Designing an antibody against a Bdellovibrio cupredoxin-like protein

The target is an EfeO-type cupredoxin-like domain-containing protein from an unclassified Bdellovibrio: MKKIFIALVAILNLQIAYAKDKPQTISLSVTENGFEPSEIKVKPGTHVILKVTRKTDQTCATEIQIKEKKIKQKLDKDKVATVDIGTLQKGDIRFACGMDMISGHIIAE

The starting antibody Fv, numbered sequentially along each chain: VH: QVQLVQSGAEVKKPGASVKVSCKASGYTFTDNSVHWVRQAPGQGLEYMGWIHPDYGASNYAQKFQGRVTMTRDTSISTVYMEVRRLRSDDTAVYYCATSADDEYVWGQGTLVTVSS VL: DIVMTQSPSSLSASVGDRVTITCRASQNIKHNLHWYQHEPGKAPKLLIYAADNLAGGVTSRFSGSGSGTDFTLTISTLQPEDFATYYCLQTVKFPPTFGGGTKVDIK

Here is the predicted structure of the unmutated complex.
Amino acid sequence: MKKIFIALVAILNLQIAYAKDKPQTISLSVTENGFEPSEIKVKPGTHVILKVTRKTDQTCATEIQIKEKKIKQKLDKDKVATVDIGTLQKGDIRFACGMDMISGHIIAE
Amino acid sequence: QVQLVQSGAEVKKPGASVKVSCKASGYTFTDNSVHWVRQAPGQGLEYMGWIHPDYGASNYAQKFQGRVTMTRDTSISTVYMEVRRLRSDDTAVYYCATSADDEYVWGQGTLVTVSS
Amino acid sequence: DIVMTQSPSSLSASVGDRVTITCRASQNIKHNLHWYQHEPGKAPKLLIYAADNLAGGVTSRFSGSGSGTDFTLTISTLQPEDFATYYCLQTVKFPPTFGGGTKVDIK
Repeated sequence: MKKIFIALVAILNLQIAYAKDKPQTISLSVTENGFEPSEIKVKPGTHVILKVTRKTDQTCATEIQIKEKKIKQKLDKDKVATVDIGTLQKGDIRFACGMDMISGHIIAE
Repeated sequence: QVQLVQSGAEVKKPGASVKVSCKASGYTFTDNSVHWVRQAPGQGLEYMGWIHPDYGASNYAQKFQGRVTMTRDTSISTVYMEVRRLRSDDTAVYYCATSADDEYVWGQGTLVTVSS
Repeated sequence: DIVMTQSPSSLSASVGDRVTITCRASQNIKHNLHWYQHEPGKAPKLLIYAADNLAGGVTSRFSGSGSGTDFTLTISTLQPEDFATYYCLQTVKFPPTFGGGTKVDIK
């Protein structure tokens, strides 16, 4: 009576390989205190997707702008907005509301 | 073009109230907050607070809490800023401002003079 | 509230001069510093946002630098139309707060 376990290990290795290049999803909230978190660090070459949820009406931030990427996305209360900002090179990408009164940034370093 | 047009100059006595209007055009009024800034004669710019027309939510700098009320009328795309219990040091030019269509737009300013 | 300290409070300079204005925050504001130009009788005008980004339609004679607590606005070649008062503004923590202003008089 012999059991062979080799095929399961091969399948797991293939699943790891197919997960290669998966975008990094980052959750972002808008509260009375602004964007949370307001600072995000990633490695250069990371494909970043923001999932943004406005959790309050007590904010001026009913949209998120990323001027460097020409992104402008309305933020409805309690609804997740998905913002694909693409692959980031070394640098600092700023996100803000209108009038730039609430902001944050993504640092690729 | 995005435009903010404010009501005209006002002269008030101490203890009175003033209500300044700011009419928006050229964008969807409910999409953006409106911010208020003032400048007293010989002084710098001073931030007062904001109102968001979509929900009518507002927030005021602590100095103005309890004396300032911001409201809006979405049917005429207008926000209002009221200062109660006026003092002589409330004499200032009051500005409304917004961000729309990738532009920062300011009203022309409203002079409020408080004198006995 | 975050206190913004501008220096100098006023200056006189000639057309063609390089002008430097500084702004110091009472705490770390990262890059959330903006520069406004204000002429008497006109609305304030945004020049620089997020420390070093030129606002749309603004001449490249203006530039900004700095991060954290220390920030600088530079006018590379002063022109007659640059006669105004300049304000820094922080937007990291409510309420936004302006610096005291720097009045630029053209000699």

All structures and binding outcomes here are computed by a model that scores the interface, not measured.

The first variant is heavy-chain A100V, at an alanine with no steady target contact. Computed binding goes down, so the starting design remains the baseline. The model cannot place the variant reliably, leaving the loss unexplained.

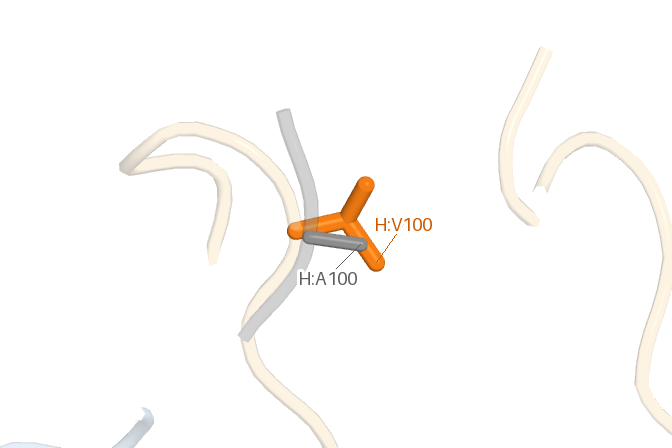
Heavy-chain A100V, with the old side chain gray and the new one orange; target residues, blue in other close-ups, are too distant to appear. Dashes in these pictures mark polar contacts in a single prediction; a bond that most other predictions lack is treated as absent in the text.

Heavy-chain Y55W replaces a tyrosine resting against target Asp57. The variant is inferior by the score. No dependable complex emerges, though the larger ring may be hard to accommodate.

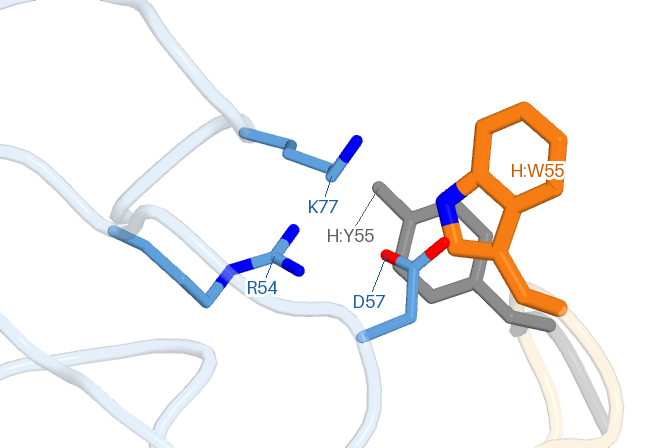
Heavy-chain Y55W with target Arg54, Asp57 and Lys77.

Next, heavy-chain D31W joins light-chain A50E. The aspartate's backbone hydrogen-bonds to target Thr62, and the alanine lies against target Arg94. Computed binding falls sharply. Glutamate might seem a natural partner for arginine, but the binding geometry is uncertain, and added bulk at either site could be responsible.

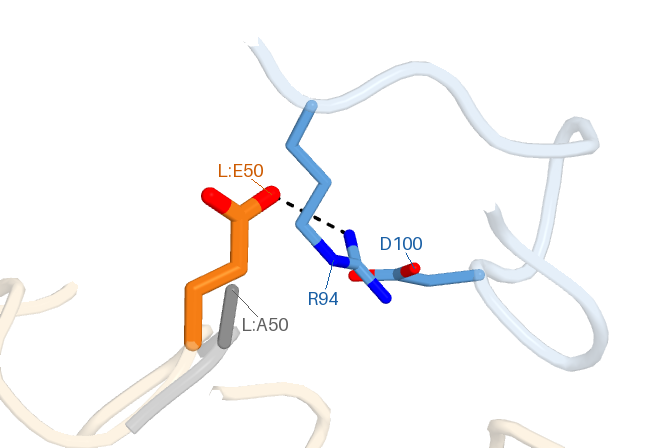
Light-chain A50E with target Arg94 and Asp100.

Heavy-chain S99G/Y104F comes with light-chain P96I. The serine touches target Gly98 and Met99, the tyrosine touches target Met99 and hydrogen-bonds to Lys67, and the proline meets target Met101. This combination is far inferior by the score. It has no trustworthy pose, perhaps because so much changes around the two methionines at once.

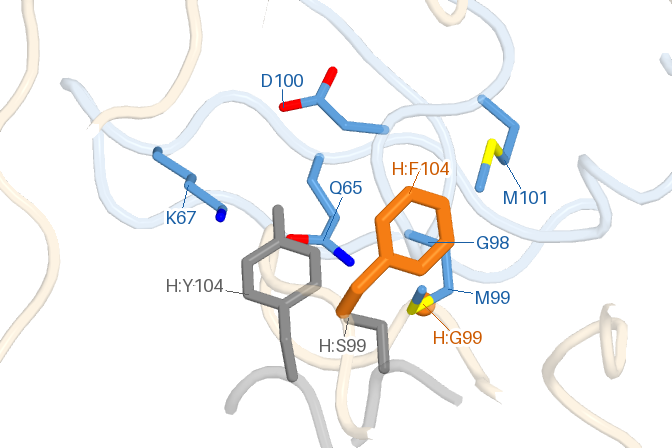
Heavy-chain S99G/Y104F laid onto the earlier design's pose, with target Lys67, Gly98, Met99 and Met101.

Heavy-chain Y55I/A57N alters residues that contact target Asp57 and Gln58, respectively. Computed binding drops. Without a reliable structure, the two substitutions' effects cannot be separated.

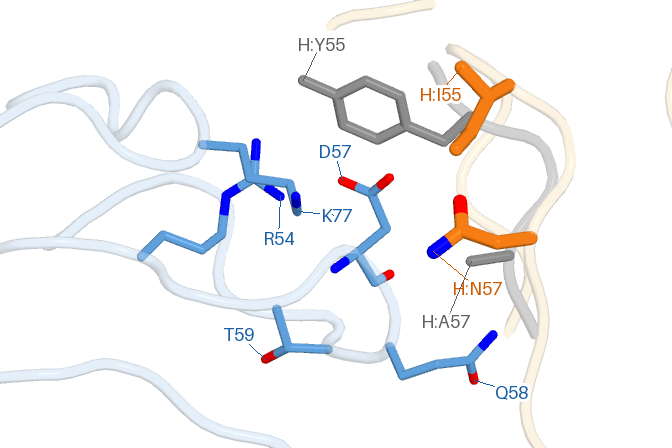
Heavy-chain Y55I/A57N laid onto the earlier design's pose, with target Asp57, Gln58 and Thr59.

Heavy-chain H52N/Y55A changes the same tyrosine, along with a histidine that touches target Cys60 and hydrogen-bonds to Thr62. Computed binding goes up, and this becomes the baseline. The asparagine still touches target Thr62, and the alanine still reaches Asp57. Heavy-chain Ser33 gains a hydrogen bond to the backbone of target Cys60, while heavy-chain Asp31 meets target Lys74. Smaller side chains may let the neighboring loop settle against the target.

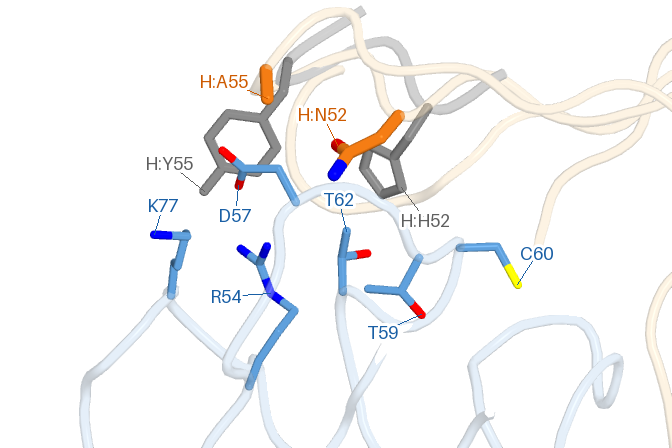
Heavy-chain H52N/Y55A with target Asp57, Cys60 and Thr62.

Heavy-chain S58A removes the hydroxyl from a serine that only grazes target Gln58. Computed binding holds about level, and the baseline stays. The alanine hydrogen-bonds to that glutamine through its backbone, which requires no particular side chain.

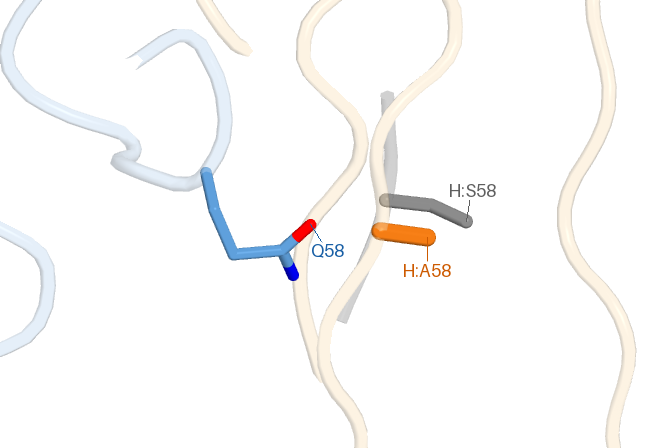
Heavy-chain S58A with target Gln58.

In light-chain H31N/N32D/T91V, the original histidine brushes target Asp92 and His105, and the asparagine hydrogen-bonds to target Arg94 and Ser103. The threonine contacts target Asp100 and Met101, hydrogen-bonding to the former's backbone. The variant is superior by the score and is carried forward.

Light-chain Asp32 now forms a salt bridge with target Arg94 and hydrogen bonds with Ser103 and His105. Light-chain Val91 keeps the packing and bonds through its backbone to target Ser103, while light-chain Asn31 stays peripheral. Nearby, light-chain His34 bonds to the backbone of target Asp100, and light-chain Leu89 reaches target Met101. Pairing an acid with the arginine plausibly helps, although it is not tested alone.

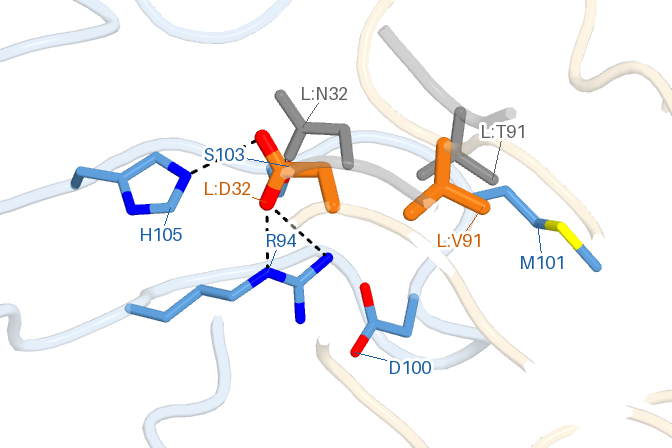
Light-chain N32D/T91V with target Arg94, Asp100, Met101, Ser103 and His105.

Heavy-chain W50L/D102E is paired with light-chain P96W. The tryptophan spans target Gln58, Thr59 and Cys60, the aspartate skims target Lys72, and the proline touches target Met101. Computed binding declines. The leucine retains only target Thr59, the glutamate remains marginal, and heavy-chain Ser33 loses its hydrogen bond. The new light-chain tryptophan reaches target Met101 and Ile102, but apparently cannot make up for the lost packing.

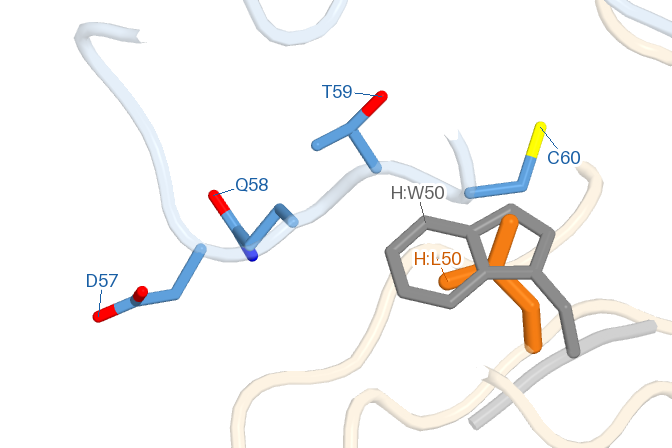
Heavy-chain W50L with target Asp57, Gln58, Thr59 and Cys60.

Another variant combines heavy-chain S33K/A55L with light-chain H34N. The serine and histidine hydrogen-bond to the target backbone at Cys60 and Asp100, respectively, and the alanine touches target Asp57. By the score, it is far inferior. The model finds no convincing arrangement; crowding from lysine or leucine is one possibility, and loss of those hydrogen bonds is another.

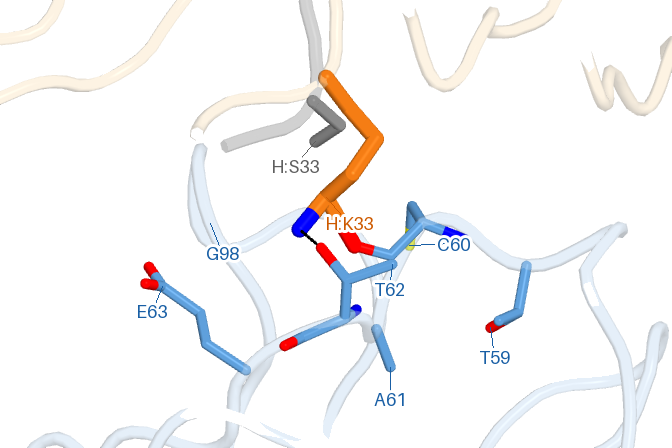
Heavy-chain S33K with target Cys60, Thr62, Glu63 and Gly98.

Heavy-chain D31G/D101N and light-chain D32N each remove a negative charge. Heavy-chain Asp31 has a salt bridge with target Lys74, heavy-chain Asp101 grazes target Lys72, and light-chain Asp32 pairs with target Arg94. Computed binding goes down. Both salt bridges disappear, although light-chain Asn32 still hydrogen-bonds to target Arg94 and Ser103. New hydrogen bonds form elsewhere, to target Glu63 and His105, but seem insufficient to replace the charge pairs.

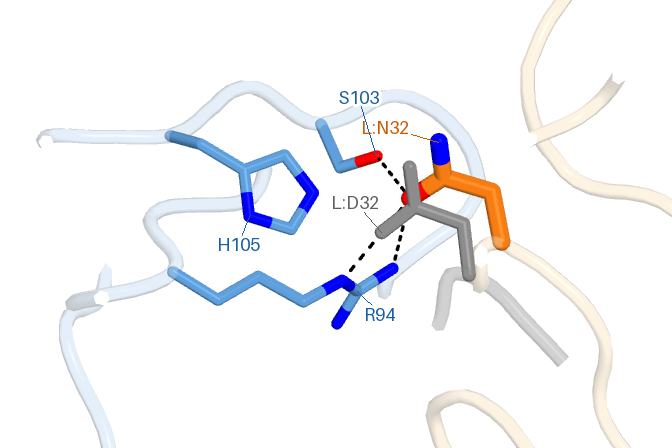
Light-chain D32N with target Arg94, Ser103 and His105.

Heavy-chain S58A returns on the current baseline, where the serine's backbone already hydrogen-bonds to target Gln58. The score is essentially unchanged, so serine stays. Alanine makes the same bond, suggesting that the hydroxyl matters little here.

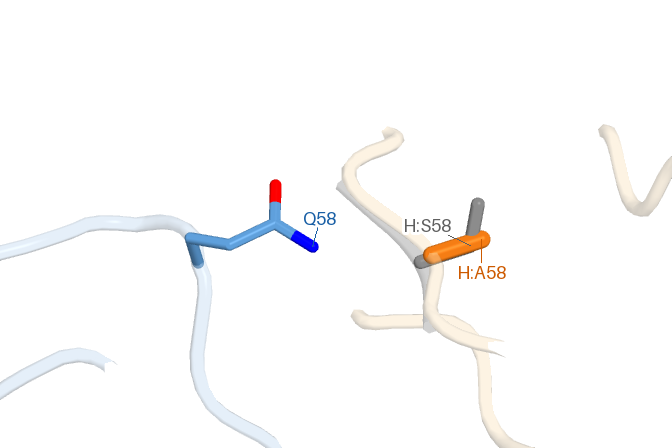
Heavy-chain S58A beside target Gln58.

Heavy-chain W50K accompanies light-chain D32T/V91Y. The tryptophan covers target Gln58 through Cys60, the aspartate engages target Arg94, Ser103 and His105, and the valine sits against target Asp100 and Met101. Computed binding drops steeply. The new contacts cannot be read with confidence, but losing an aromatic surface and a charge while enlarging a packed residue offers several possible causes.

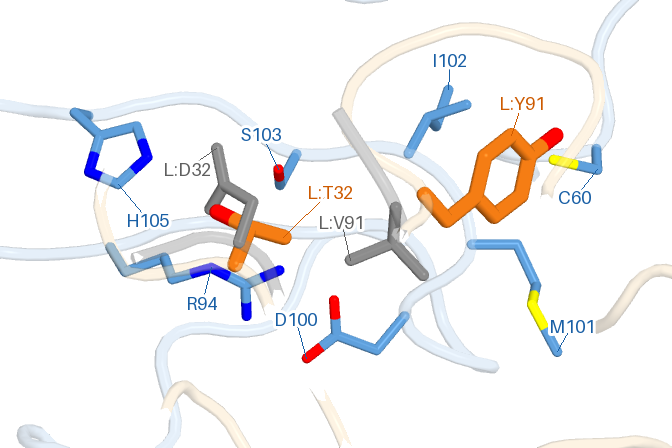
Light-chain D32T/V91Y laid onto the earlier design's pose, with target Arg94, Asp100, Met101, Ser103 and His105.

Heavy-chain S58A/A97F/T98A changes the serine bonded to target Gln58 and two residues at the fringe of target Met99. Computed binding stays about the same, and the variant is set aside. The phenylalanine packs against target Met99 and Met101, while both new alanines keep their predecessors' contacts. Losses may offset that gain: heavy-chain Ser33 gives up its hydrogen bond, and packing against target Lys74 and Gly98 disappears.

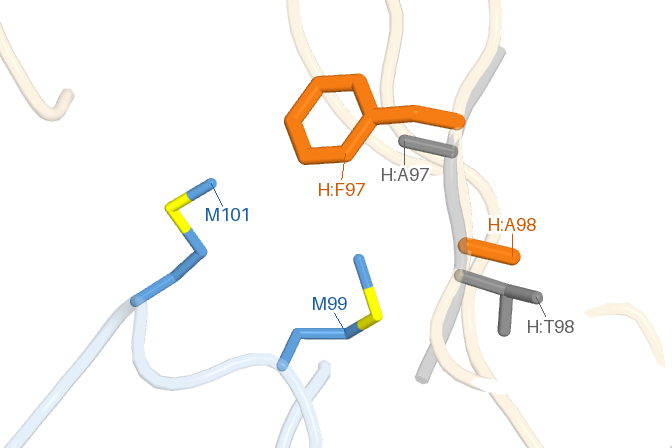
Heavy-chain A97F/T98A with target Met99 and Met101.

Heavy-chain H35F is combined with light-chain K30H/V92L. The original histidine touches target Cys60, Met99 and Met101, the lysine forms a salt bridge with target Glu39, and the valine has no consistent partner. Computed binding rises sharply, making this the baseline.

Heavy-chain Phe35 lies against both target methionines, and heavy-chain Ser33 and Trp50 now reach target Met99 too. Light-chain His30 hydrogen-bonds to target Glu39 and touches His105, while light-chain Leu92 makes a backbone-to-backbone hydrogen bond with target Ser103. A nonpolar ring probably suits the methionines better than histidine does, though any of the substitutions could contribute. The gain comes despite lost hydrogen bonds to target Cys60 and Thr62.

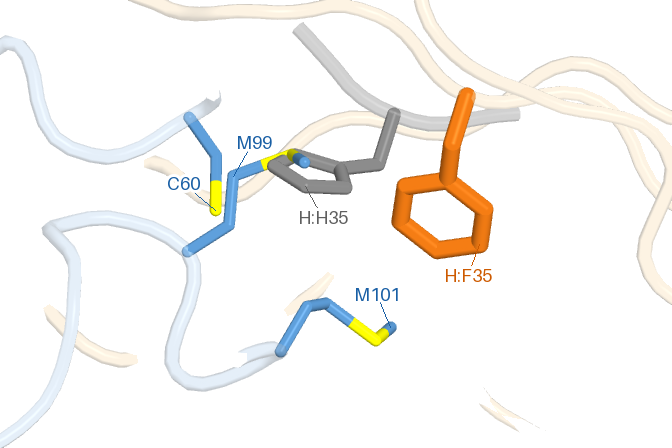
Heavy-chain H35F with target Cys60, Met99 and Met101.

Heavy-chain S99G now appears with light-chain N31D/L92I. The serine contacts target Met99, the asparagine brushes target Arg94 and His105, and the leucine holds the backbone bond to target Ser103. The result is far inferior by the score. Glycine makes only glancing contact, isoleucine loses the backbone bond, and the new aspartate sits near target Asp92. Charge repulsion may compound the weaker packing and the missing bond.

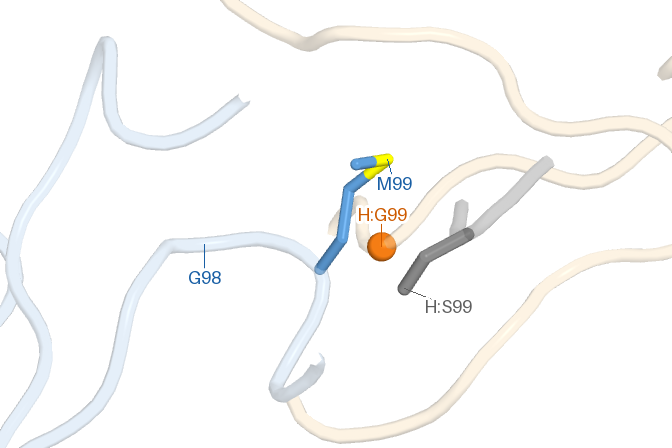
Heavy-chain S99G with target Gly98 and Met99.

Heavy-chain A57Q lengthens an alanine nestled against target Asp57 and Gln58. Computed binding falls. The glutamine gains a hydrogen bond to target Gln58, but heavy-chain Phe35 loses target Met99, and light-chain Ala50 and Leu89 lose target Arg94 and Met101, respectively. The longer side chain may shift the whole antibody, trading distant packing for a local bond.

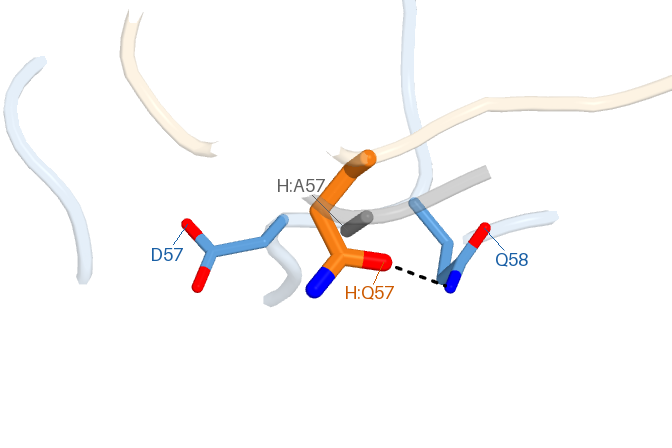
Heavy-chain A57Q with target Asp57 and Gln58.

Heavy-chain S58A is tried on this baseline too, with the serine's backbone again bonded to target Gln58. Computed binding goes up, and the substitution is kept. The bond persists, heavy-chain Asn59 now packs against target Gln58, and light-chain Tyr49 leaves target Lys67. These contacts do not clearly explain the gain, but the earlier neutral results suggest that the effect depends on the surrounding sequence.

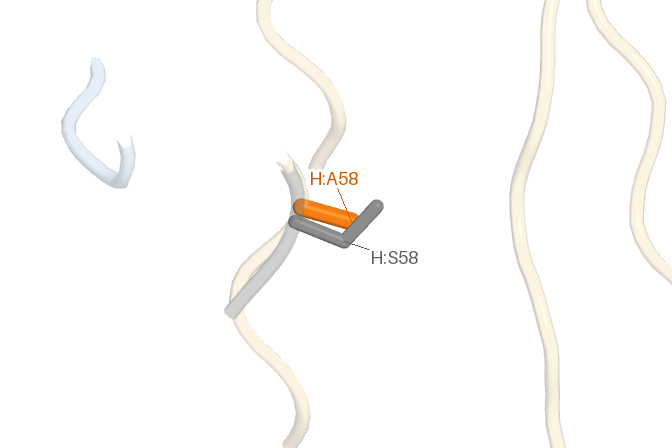
Heavy-chain S58A, with no target residue near enough to be drawn.

That variant is the best overall and is far superior to the start by the score. It carries heavy-chain H35F/H52N/Y55A/S58A and light-chain K30H/H31N/N32D/T91V/V92L, and its interface is predicted with confidence.

Its sequence: VH: QVQLVQSGAEVKKPGASVKVSCKASGYTFTDNSVFWVRQAPGQGLEYMGWINPDAGAANYAQKFQGRVTMTRDTSISTVYMEVRRLRSDDTAVYYCATSADDEYVWGQGTLVTVSS VL: DIVMTQSPSSLSASVGDRVTITCRASQNIHNDLHWYQHEPGKAPKLLIYAADNLAGGVTSRFSGSGSGTDFTLTISTLQPEDFATYYCLQVLKFPPTFGGGTKVDIK

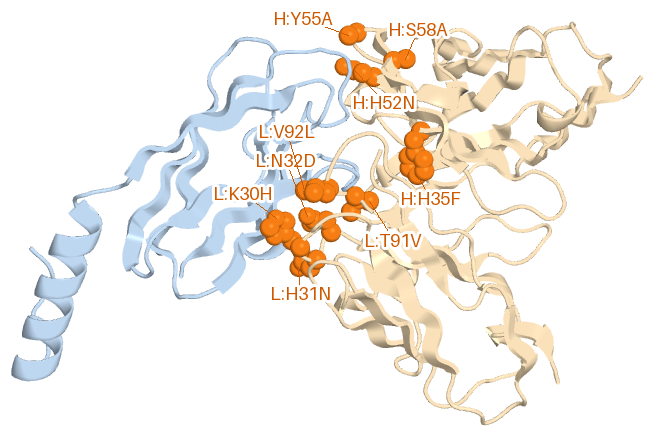
The final complex, with the target pale blue, the antibody pale orange and side chains that differ from the start as orange spheres.

The predictions favor a largely nonpolar cradle for target Met99 and Met101. Heavy-chain Phe35, Tyr47, Trp50 and Tyr104 supply aromatic surfaces, supported by heavy-chain Ser33 and Ser99 and light-chain Leu89, Val91 and Pro96. Beside target Asp57 and Gln58, they favor compact residues: alanine at heavy-chain 55, 57 and, in the final setting, 58, with heavy-chain Asn52 and Asn59 hydrogen-bonding to the target backbone.

On the polar side, the favored design places light-chain Asp32 against target Arg94, Ser103 and His105, light-chain His30 against target Glu39, and heavy-chain Asp102 against target Lys72. The backbones of light-chain Val91 and Leu92 hold target Ser103.

The predictions disfavor bulk at heavy-chain 55 and 57 and valine at heavy-chain 100. Variants that replace heavy-chain Trp50, put glycine at heavy-chain 99, remove the acid at light-chain 32 or add one near target Asp92 also lose computed binding, though those lessons come from combined substitutions and are less certain individually.